# Designing a minibinder for an HTH marR-type domain-containing protein

Target, an HTH marR-type domain-containing protein: MSEHEAITVGGGPEQVGLSFLTAAYGVREEVDRSMLSAAGLSLSRTKVLQVLAARGALHQAQLADALGQAPRSVTQMVAGLERIGLVARAEDADDRRRKTVSLTDQGRTTLAAAEQAGTHTLRRLFGSLDSQQLTSLRALLAHLDAALER

Starting binder: GPLENYLRQVERHTRMFPEKVAIIRRHVEAQGEAKGIPLEEQERQFQDGYNEQLADYKEIMAGLEVIYRLQ

Backbone model:
Amino acid sequence: MSEHEAITVGGGPEQVGLSFLTAAYGVREEVDRSMLSAAGLSLSRTKVLQVLAARGALHQAQLADALGQAPRSVTQMVAGLERIGLVARAEDADDRRRKTVSLTDQGRTTLAAAEQAGTHTLRRLFGSLDSQQLTSLRALLAHLDAALER
Amino acid sequence: GPLENYLRQVERHTRMFPEKVAIIRRHVEAQGEAKGIPLEEQERQFQDGYNEQLADYKEIMAGLEVIYRLQ
Repeated sequence: MSEHEAITVGGGPEQVGLSFLTAAYGVREEVDRSMLSAAGLSLSRTKVLQVLAARGALHQAQLADALGQAPRSVTQMVAGLERIGLVARAEDADDRRRKTVSLTDQGRTTLAAAEQAGTHTLRRLFGSLDSQQLTSLRALLAHLDAALER
Repeated sequence: GPLENYLRQVERHTRMFPEKVAIIRRHVEAQGEAKGIPLEEQERQFQDGYNEQLADYKEIMAGLEVIYRLQ
């Protein structure tokens, strides 16, 4: 078998993309596990708190849009977060059918702990790459981002 | 190859799901004990976390299968 044929069989761009997706699931799940362990907060719930921390109080529809998730899923996540004291819901002064969601002080503290755990985990997972490898990976991911164009 | 990678990922996520459920249970129980939360509310908090993790688990397993079948 020629060297050309072996390279073609082993390295098609679609195979690289499938490997990337598989690895991304693994990284996502490890970050999730570490955030749960450190803060009792899943990655999905952490994202909700991050959006609120960055943008302030939001209506649930705005939060759903920011998260790219179905409104029903966001409603359930917000209800769970409210039950454990990390967010608060209030009726909108101008429209009682709309609820405003905001981050509580306990929510800010819990978010910080989850973010620290996530950062630590990413440093652990990517820490075996040297600076040249990290620079190359960053450049390759930038090319992928450009190809995805919003 | 692709089958070996798929089976490895299935094994990893299948093992990780009950680990996450156990972590959630311990956190709910610890908070409940520390703050005097009634057992009924502790069960509700646990169920919220469990349902979320179950949904994530199902999505990941379905995604891994799609990825494998595209190869």

All structures and binding outcomes here are computed predictions, not measurements.

## Variant 1

Changing binder Gly49 to Ala and Asp56 to Thr gives a large predicted loss against the parent sequence, meaning the best design so far. Asp56, on the second helix, forms a salt bridge with target Arg28, which neutral Thr only grazes. Position 49 hardly reaches target Arg45 in either form, so the missing charge pair is the likelier cause.

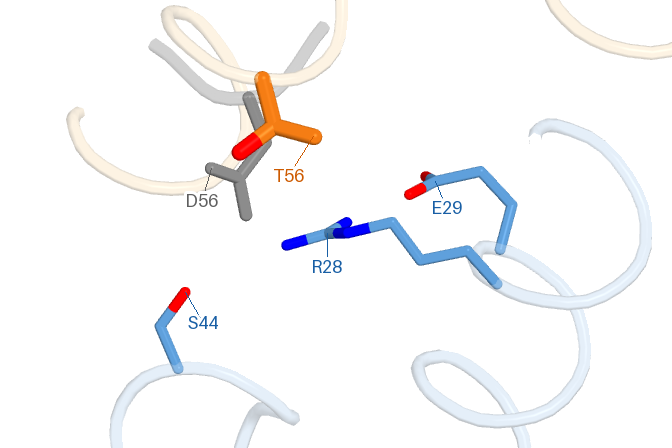
Asp56 to Thr, with the old side chain gray, the new one orange, and target Arg28, Glu29 and Ser44 blue. Here and below, any dashes link polar atoms that lie close in one sampled model; the description keeps to bonds found in a majority of the models.

## Variant 2

According to the model, changing Glu52 to Asp and Asp56 to Asn sharply decreases binding. Binder Glu52 normally hydrogen-bonds to target Ser42 and pairs with target Arg45. The variant cannot be placed reliably, but Asp may be too short for those bonds, and Asn lacks the charge to pair with target Arg28.

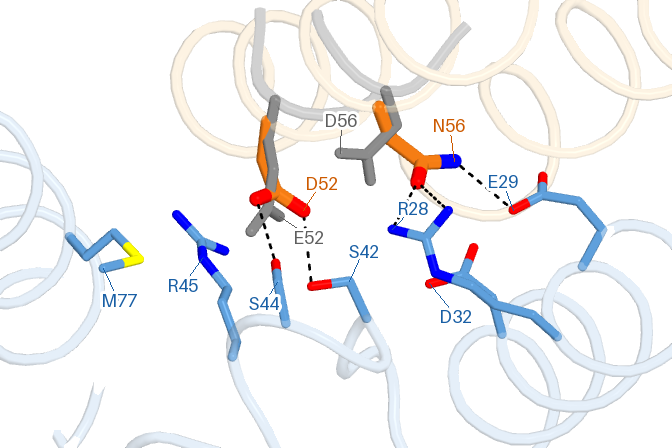
Glu52 to Asp and Asp56 to Asn, near target Arg28, Ser42 and Arg45.

## Variant 3

Changing Lys35 to Arg, Glu41 to Arg and Glu52 to Gln appears to compromise predicted binding severely. No dependable complex emerges. The first two positions only skim the target in the parent, which points toward the loss of Glu52's charge, although Arg41 might also repel target Arg83.

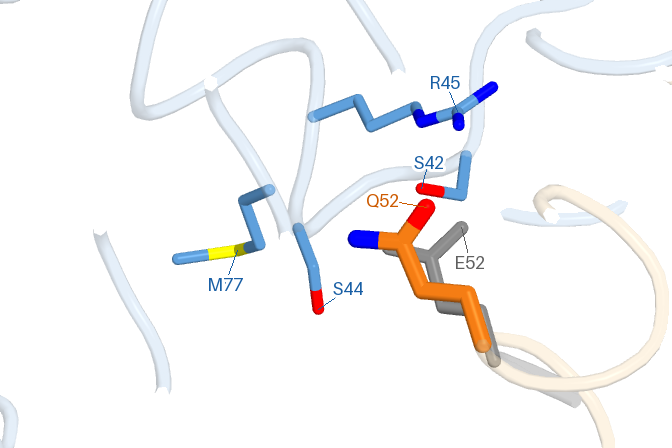
Glu52 to Gln, near target Ser42 and Arg45.

## Variant 4

If tested, Lys20 to Arg with Glu41 to Gln and Glu52 to Val should come out far behind the parent sequence. Lys20, on the binder's first helix, forms salt bridges with target Glu29 and Asp32. Bulkier Arg may fit poorly there, and Val cannot replace Glu52's polar bonds, but the variant's position is too uncertain to tell.

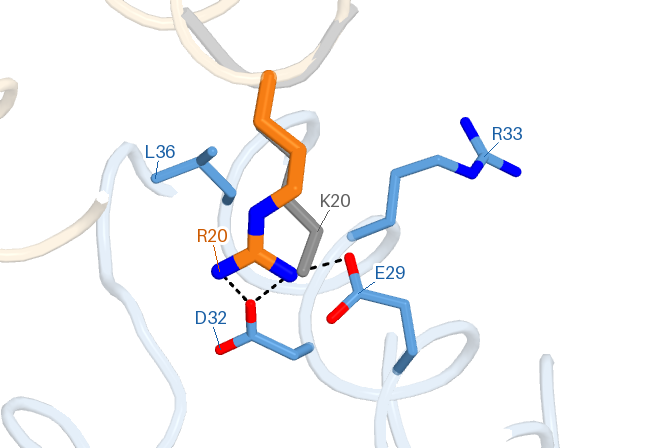
Lys20 to Arg, near target Glu29 and Asp32.

## Variant 5

The form with Asp56 to Glu and Ile67 to Arg performs far worse than the parent sequence in the model. Binder Ile67 rests against target Leu18, Leu21 and Tyr25, a hydrophobic patch that probably disfavors a charge. Without a trustworthy structure, the longer acid at 56 also remains a suspect.

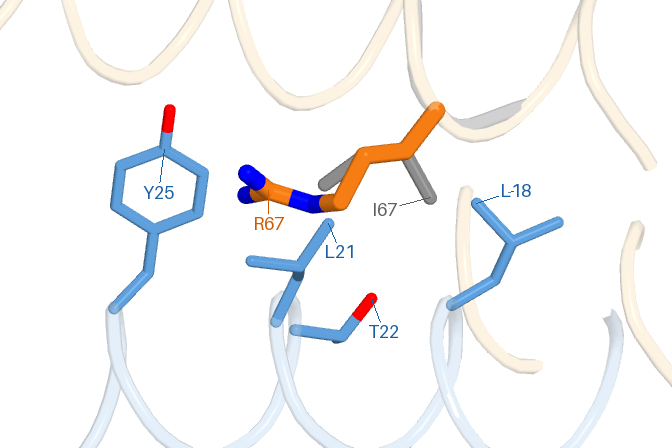
Ile67 to Arg, overlaid on the parent's pose near target Leu18, Leu21 and Tyr25.

## Variant 6

The predicted outcome for Lys20 to Gln, Glu52 to Met and Glu59 to Ser is a large loss. The model settles on no clear binding mode. Binder Glu59 only brushes target Tyr25, so removing the charges that pair with target Glu29, Asp32 and Arg45 seems more important.

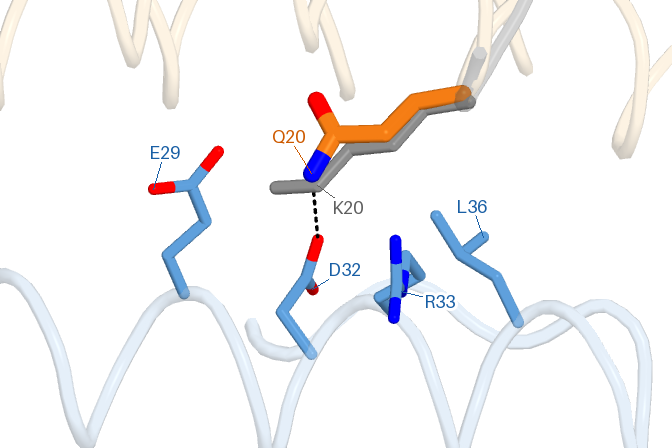
Lys20 to Gln, near target Glu29 and Asp32.

## Variant 7

According to the model, changing Gly63 to Leu and Ile67 to Ser leaves binding about the same. Small, polar Ser gives up Ile's packing, while Leu63 takes over contact with target Leu21 and Tyr25, perhaps compensating. Target Tyr25 also gains a hydrogen bond from binder Glu59 and loses packing from binder His13. The parent sequence is kept.

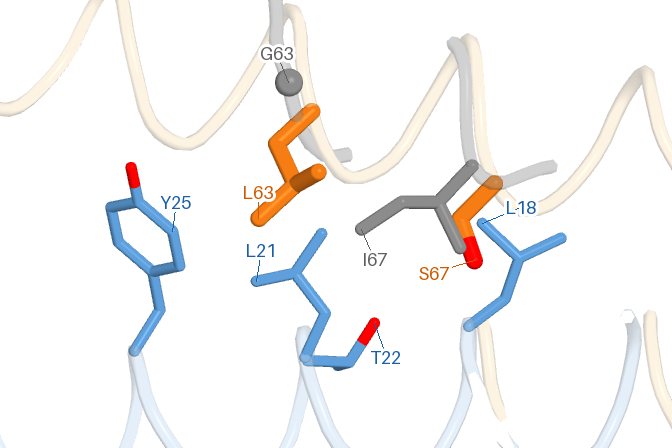
Ile67 to Ser and Gly63 to Leu, near target Leu18, Leu21 and Tyr25.

## Variant 8

Changing Glu52 to Lys, Gln53 to Thr and Leu70 to Ile appears to weaken modelled binding greatly. The new contacts are uncertain. Lys could repel target Arg45, Thr may fall short of Gln53's hydrogen bond to target Asp32, and Ile could fit differently against target Leu18.

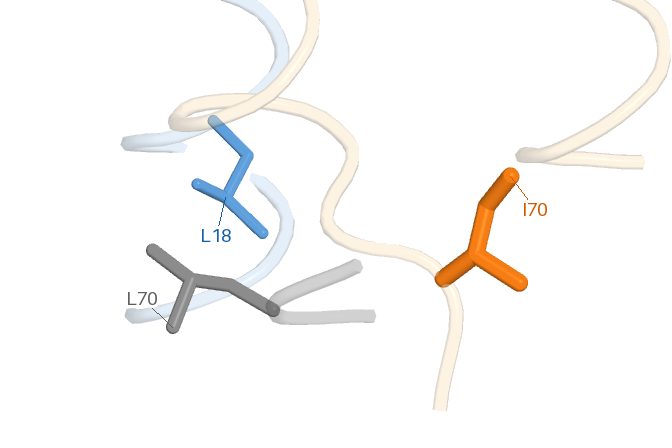
Leu70 to Ile, overlaid on the parent's pose near target Leu18.

## Variant 9

A variant with Ile23 to Tyr, Glu52 to Met and Leu64 to Pro is expected to finish far behind the parent sequence. It finds no convincing placement. Tyr may crowd target Leu36 and Ser37, where Ile23 sits, Met cannot form Glu52's salt bridge, and Pro probably distorts the second helix.

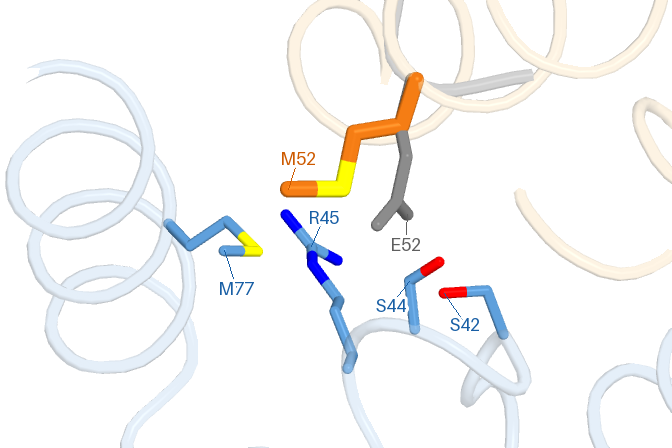
Glu52 to Met, near target Ser42 and Arg45.

## Variant 10

With Lys20 to Ala and Asp48 to Tyr, the binder is predicted to perform far worse than the parent sequence. The changes remove the partners of target Glu29 and Asp32 on one helix and target Arg83 on the other, which may explain why no reliable complex forms in the model.

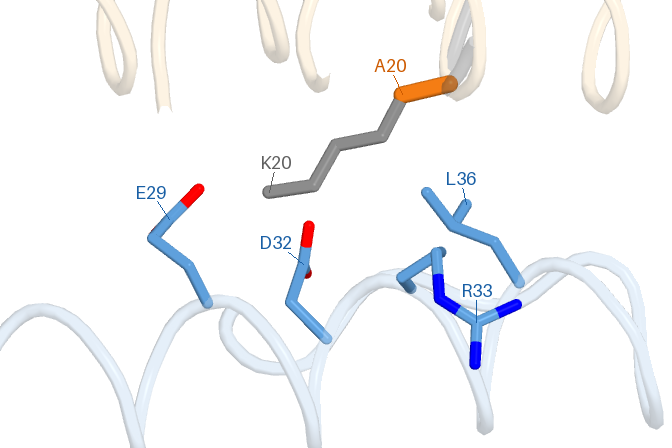
Lys20 to Ala, overlaid on the parent's pose near target Glu29 and Asp32.

## Variant 11

The computed outcome for His13 to Ile, Ile23 to Asp and Gly63 to Trp is a loss. Position 13 stops packing against target Tyr25, and position 23 against target Leu36. Trp63 packs and hydrogen-bonds with target Tyr25, and the first helix gains other contacts, but binder Gln53 and Asp56 lose their bonds to target Asp32 and Arg28. The gains apparently do not cover the losses.

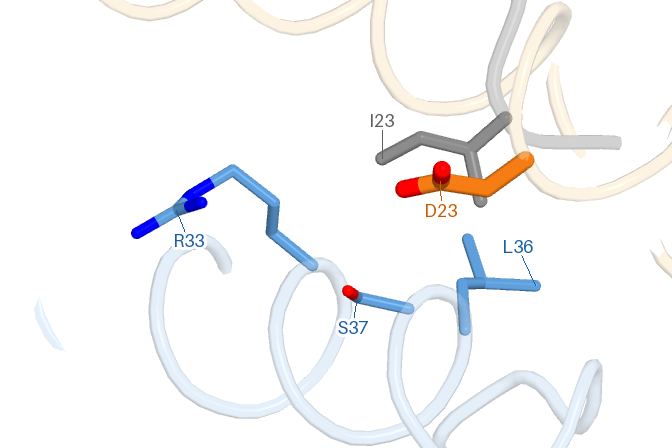
Ile23 to Asp, near target Arg33, Leu36 and Ser37.

## Variant 12

According to the model, changing Gln9 to Asn and Gly49 to Ala increases binding. Their contacts do not explain why: position 9 still lies against target Thr22, and 49 still only grazes target Arg45. Ala may steady the second helix, where binder Glu41 now packs against target Arg83. Its presence here also suggests that Asp56 to Thr drove the loss in variant 1. This variant becomes the parent sequence.

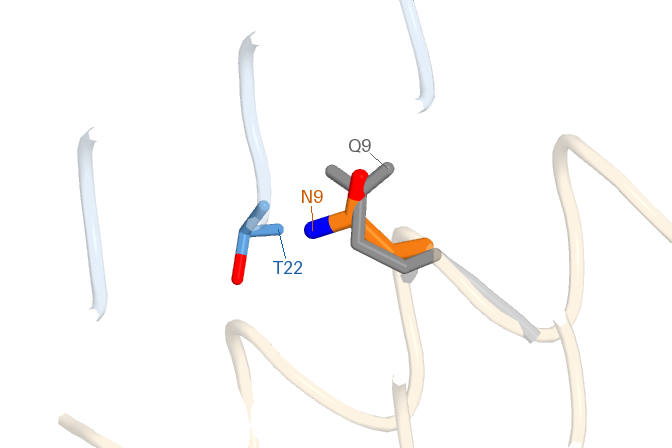
Gln9 to Asn, near target Thr22.

## Variant 13

Changing Asn5 to Asp, Met16 to Ile and Ile60 to Thr appears to boost predicted binding. Asp5 makes no lasting contact, and Ile16 keeps Met's packing against target Glu29 and Arg33. The smaller Thr60 stays on target Tyr25 but leaves Glu29, possibly making room for that residue's new hydrogen bond with binder His13. No single change can be credited, and all three join the parent sequence.

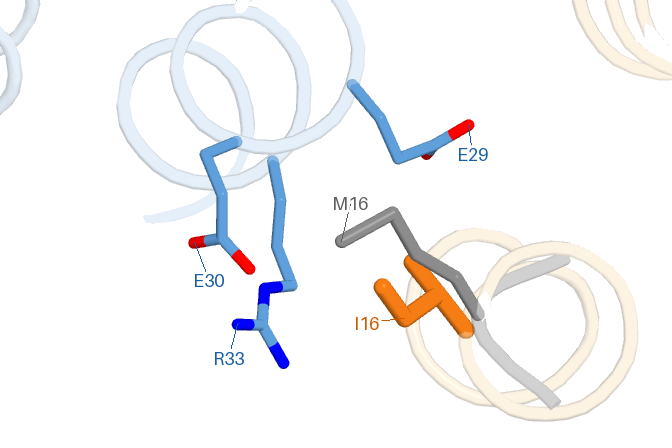
Met16 to Ile, near target Glu29, Glu30 and Arg33.

## Variant 14

If tested, Lys20 to Phe with Thr60 to Val and Ile67 to His should fall far behind the new parent sequence. Its binding mode is unresolved. Phe cannot form salt bridges with target Glu29 and Asp32, and the more polar His may suit target Leu18 and Leu21 poorly.

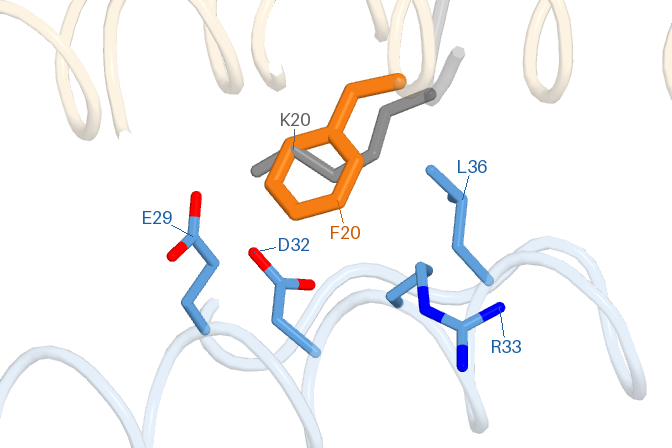
Lys20 to Phe, near target Glu29, Asp32 and Leu36.

## Variant 15

The form with Glu52 to Met and Leu70 to Glu performs worse than the parent sequence in the model. Met still lies against target Arg45, but loses the salt bridge and the hydrogen bond to target Ser42. Glu70 keeps contact with target Leu18 while bringing a charge to a hydrophobic spot. Either change could contribute.

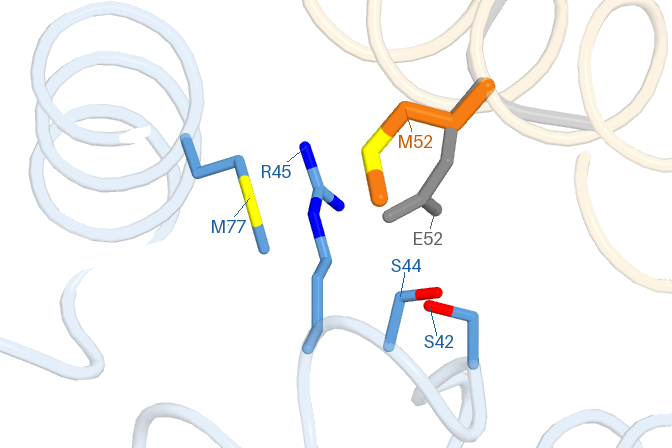
Glu52 to Met, near target Ser42, Arg45 and Met77.

## Variant 16

For His13 to Ser and Thr60 to Tyr, the predicted outcome is a large loss. Both new side chains hydrogen-bond to target Glu29, but Ser gives up His13's packing there and on target Tyr25. Binder Lys20 also loses its salt bridge to Glu29, perhaps because bulky Tyr60 now presses against that residue.

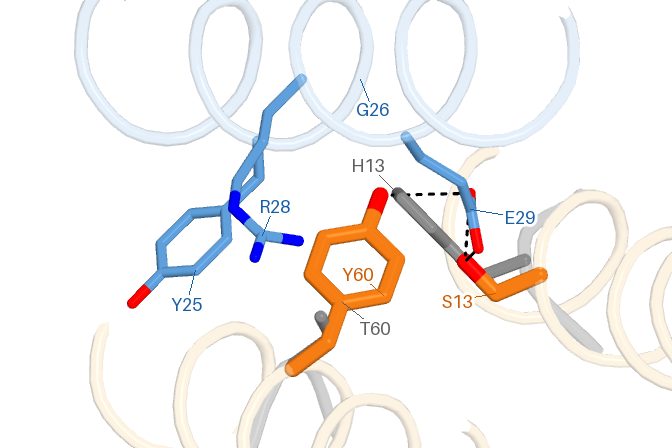
Thr60 to Tyr and His13 to Ser, near target Tyr25 and Glu29.

## Variant 17

According to the model, changing Ile23 to Phe, Leu64 to Arg and Ile67 to Gln sharply decreases binding. Phe adds contact with target Arg33, and Arg64 with target Tyr25, but Gln67 retains only Leu21 of the target's hydrophobic patch. Binder Asn9, His13 and Glu52 also lose contacts while binder His27 gains some, suggesting an unfavorable shift of the whole binder.

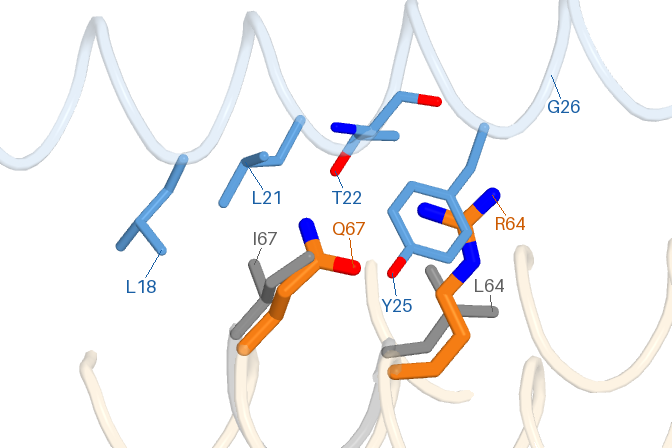
Ile67 to Gln and Leu64 to Arg, near target Leu18, Leu21 and Tyr25.

## Final design

Variant 13 is the best overall and is predicted to bind far better than the start. It carries Asn5 to Asp, Gln9 to Asn, Met16 to Ile, Gly49 to Ala and Ile60 to Thr. Its confidently modelled interface includes new salt bridges from binder Glu19 and Glu41 to target Arg33 and Arg83, respectively.

Final sequence: GPLEDYLRNVERHTRIFPEKVAIIRRHVEAQGEAKGIPLEEQERQFQDAYNEQLADYKETMAGLEVIYRLQ

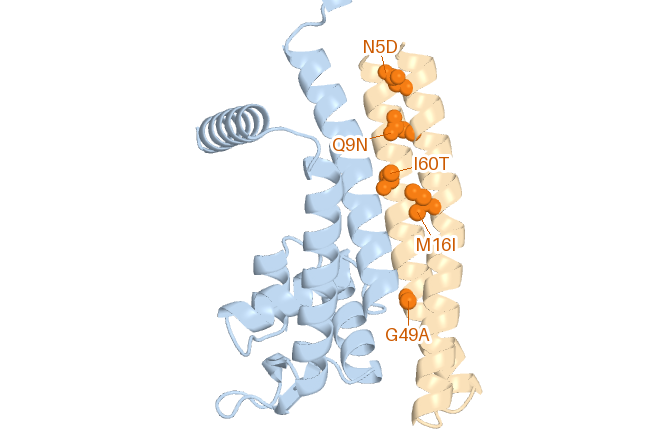
The final complex, with the target pale blue, the binder pale orange and the changed side chains as orange spheres.

## What this target wants from a binder

The predictions favor a charge-matched center: binder Lys20 facing target Glu29 and Asp32, binder Glu52 facing target Ser42 and Arg45, and binder Asp56 facing target Arg28. Every variant altering one of these fares worse, even with the charge preserved, although none of the changes is tried alone.

Around that center, they favor hydrophobic side chains at binder 23 and 24 for target Leu36, and at 67 and 70 for the patch around target Leu18. Leu at 63 may stand in for lost packing at 67. Near target Tyr25 and Glu29, the preferred combination is His at 13, Ile at 16 and a compact Thr at 60.

The predictions argue against disturbing the central salt bridges, adding charge against hydrophobic surfaces, putting Pro in a helix, or adding bulk at the expense of existing polar bonds. The modelled gains come from modest changes that leave the central charge pairs intact.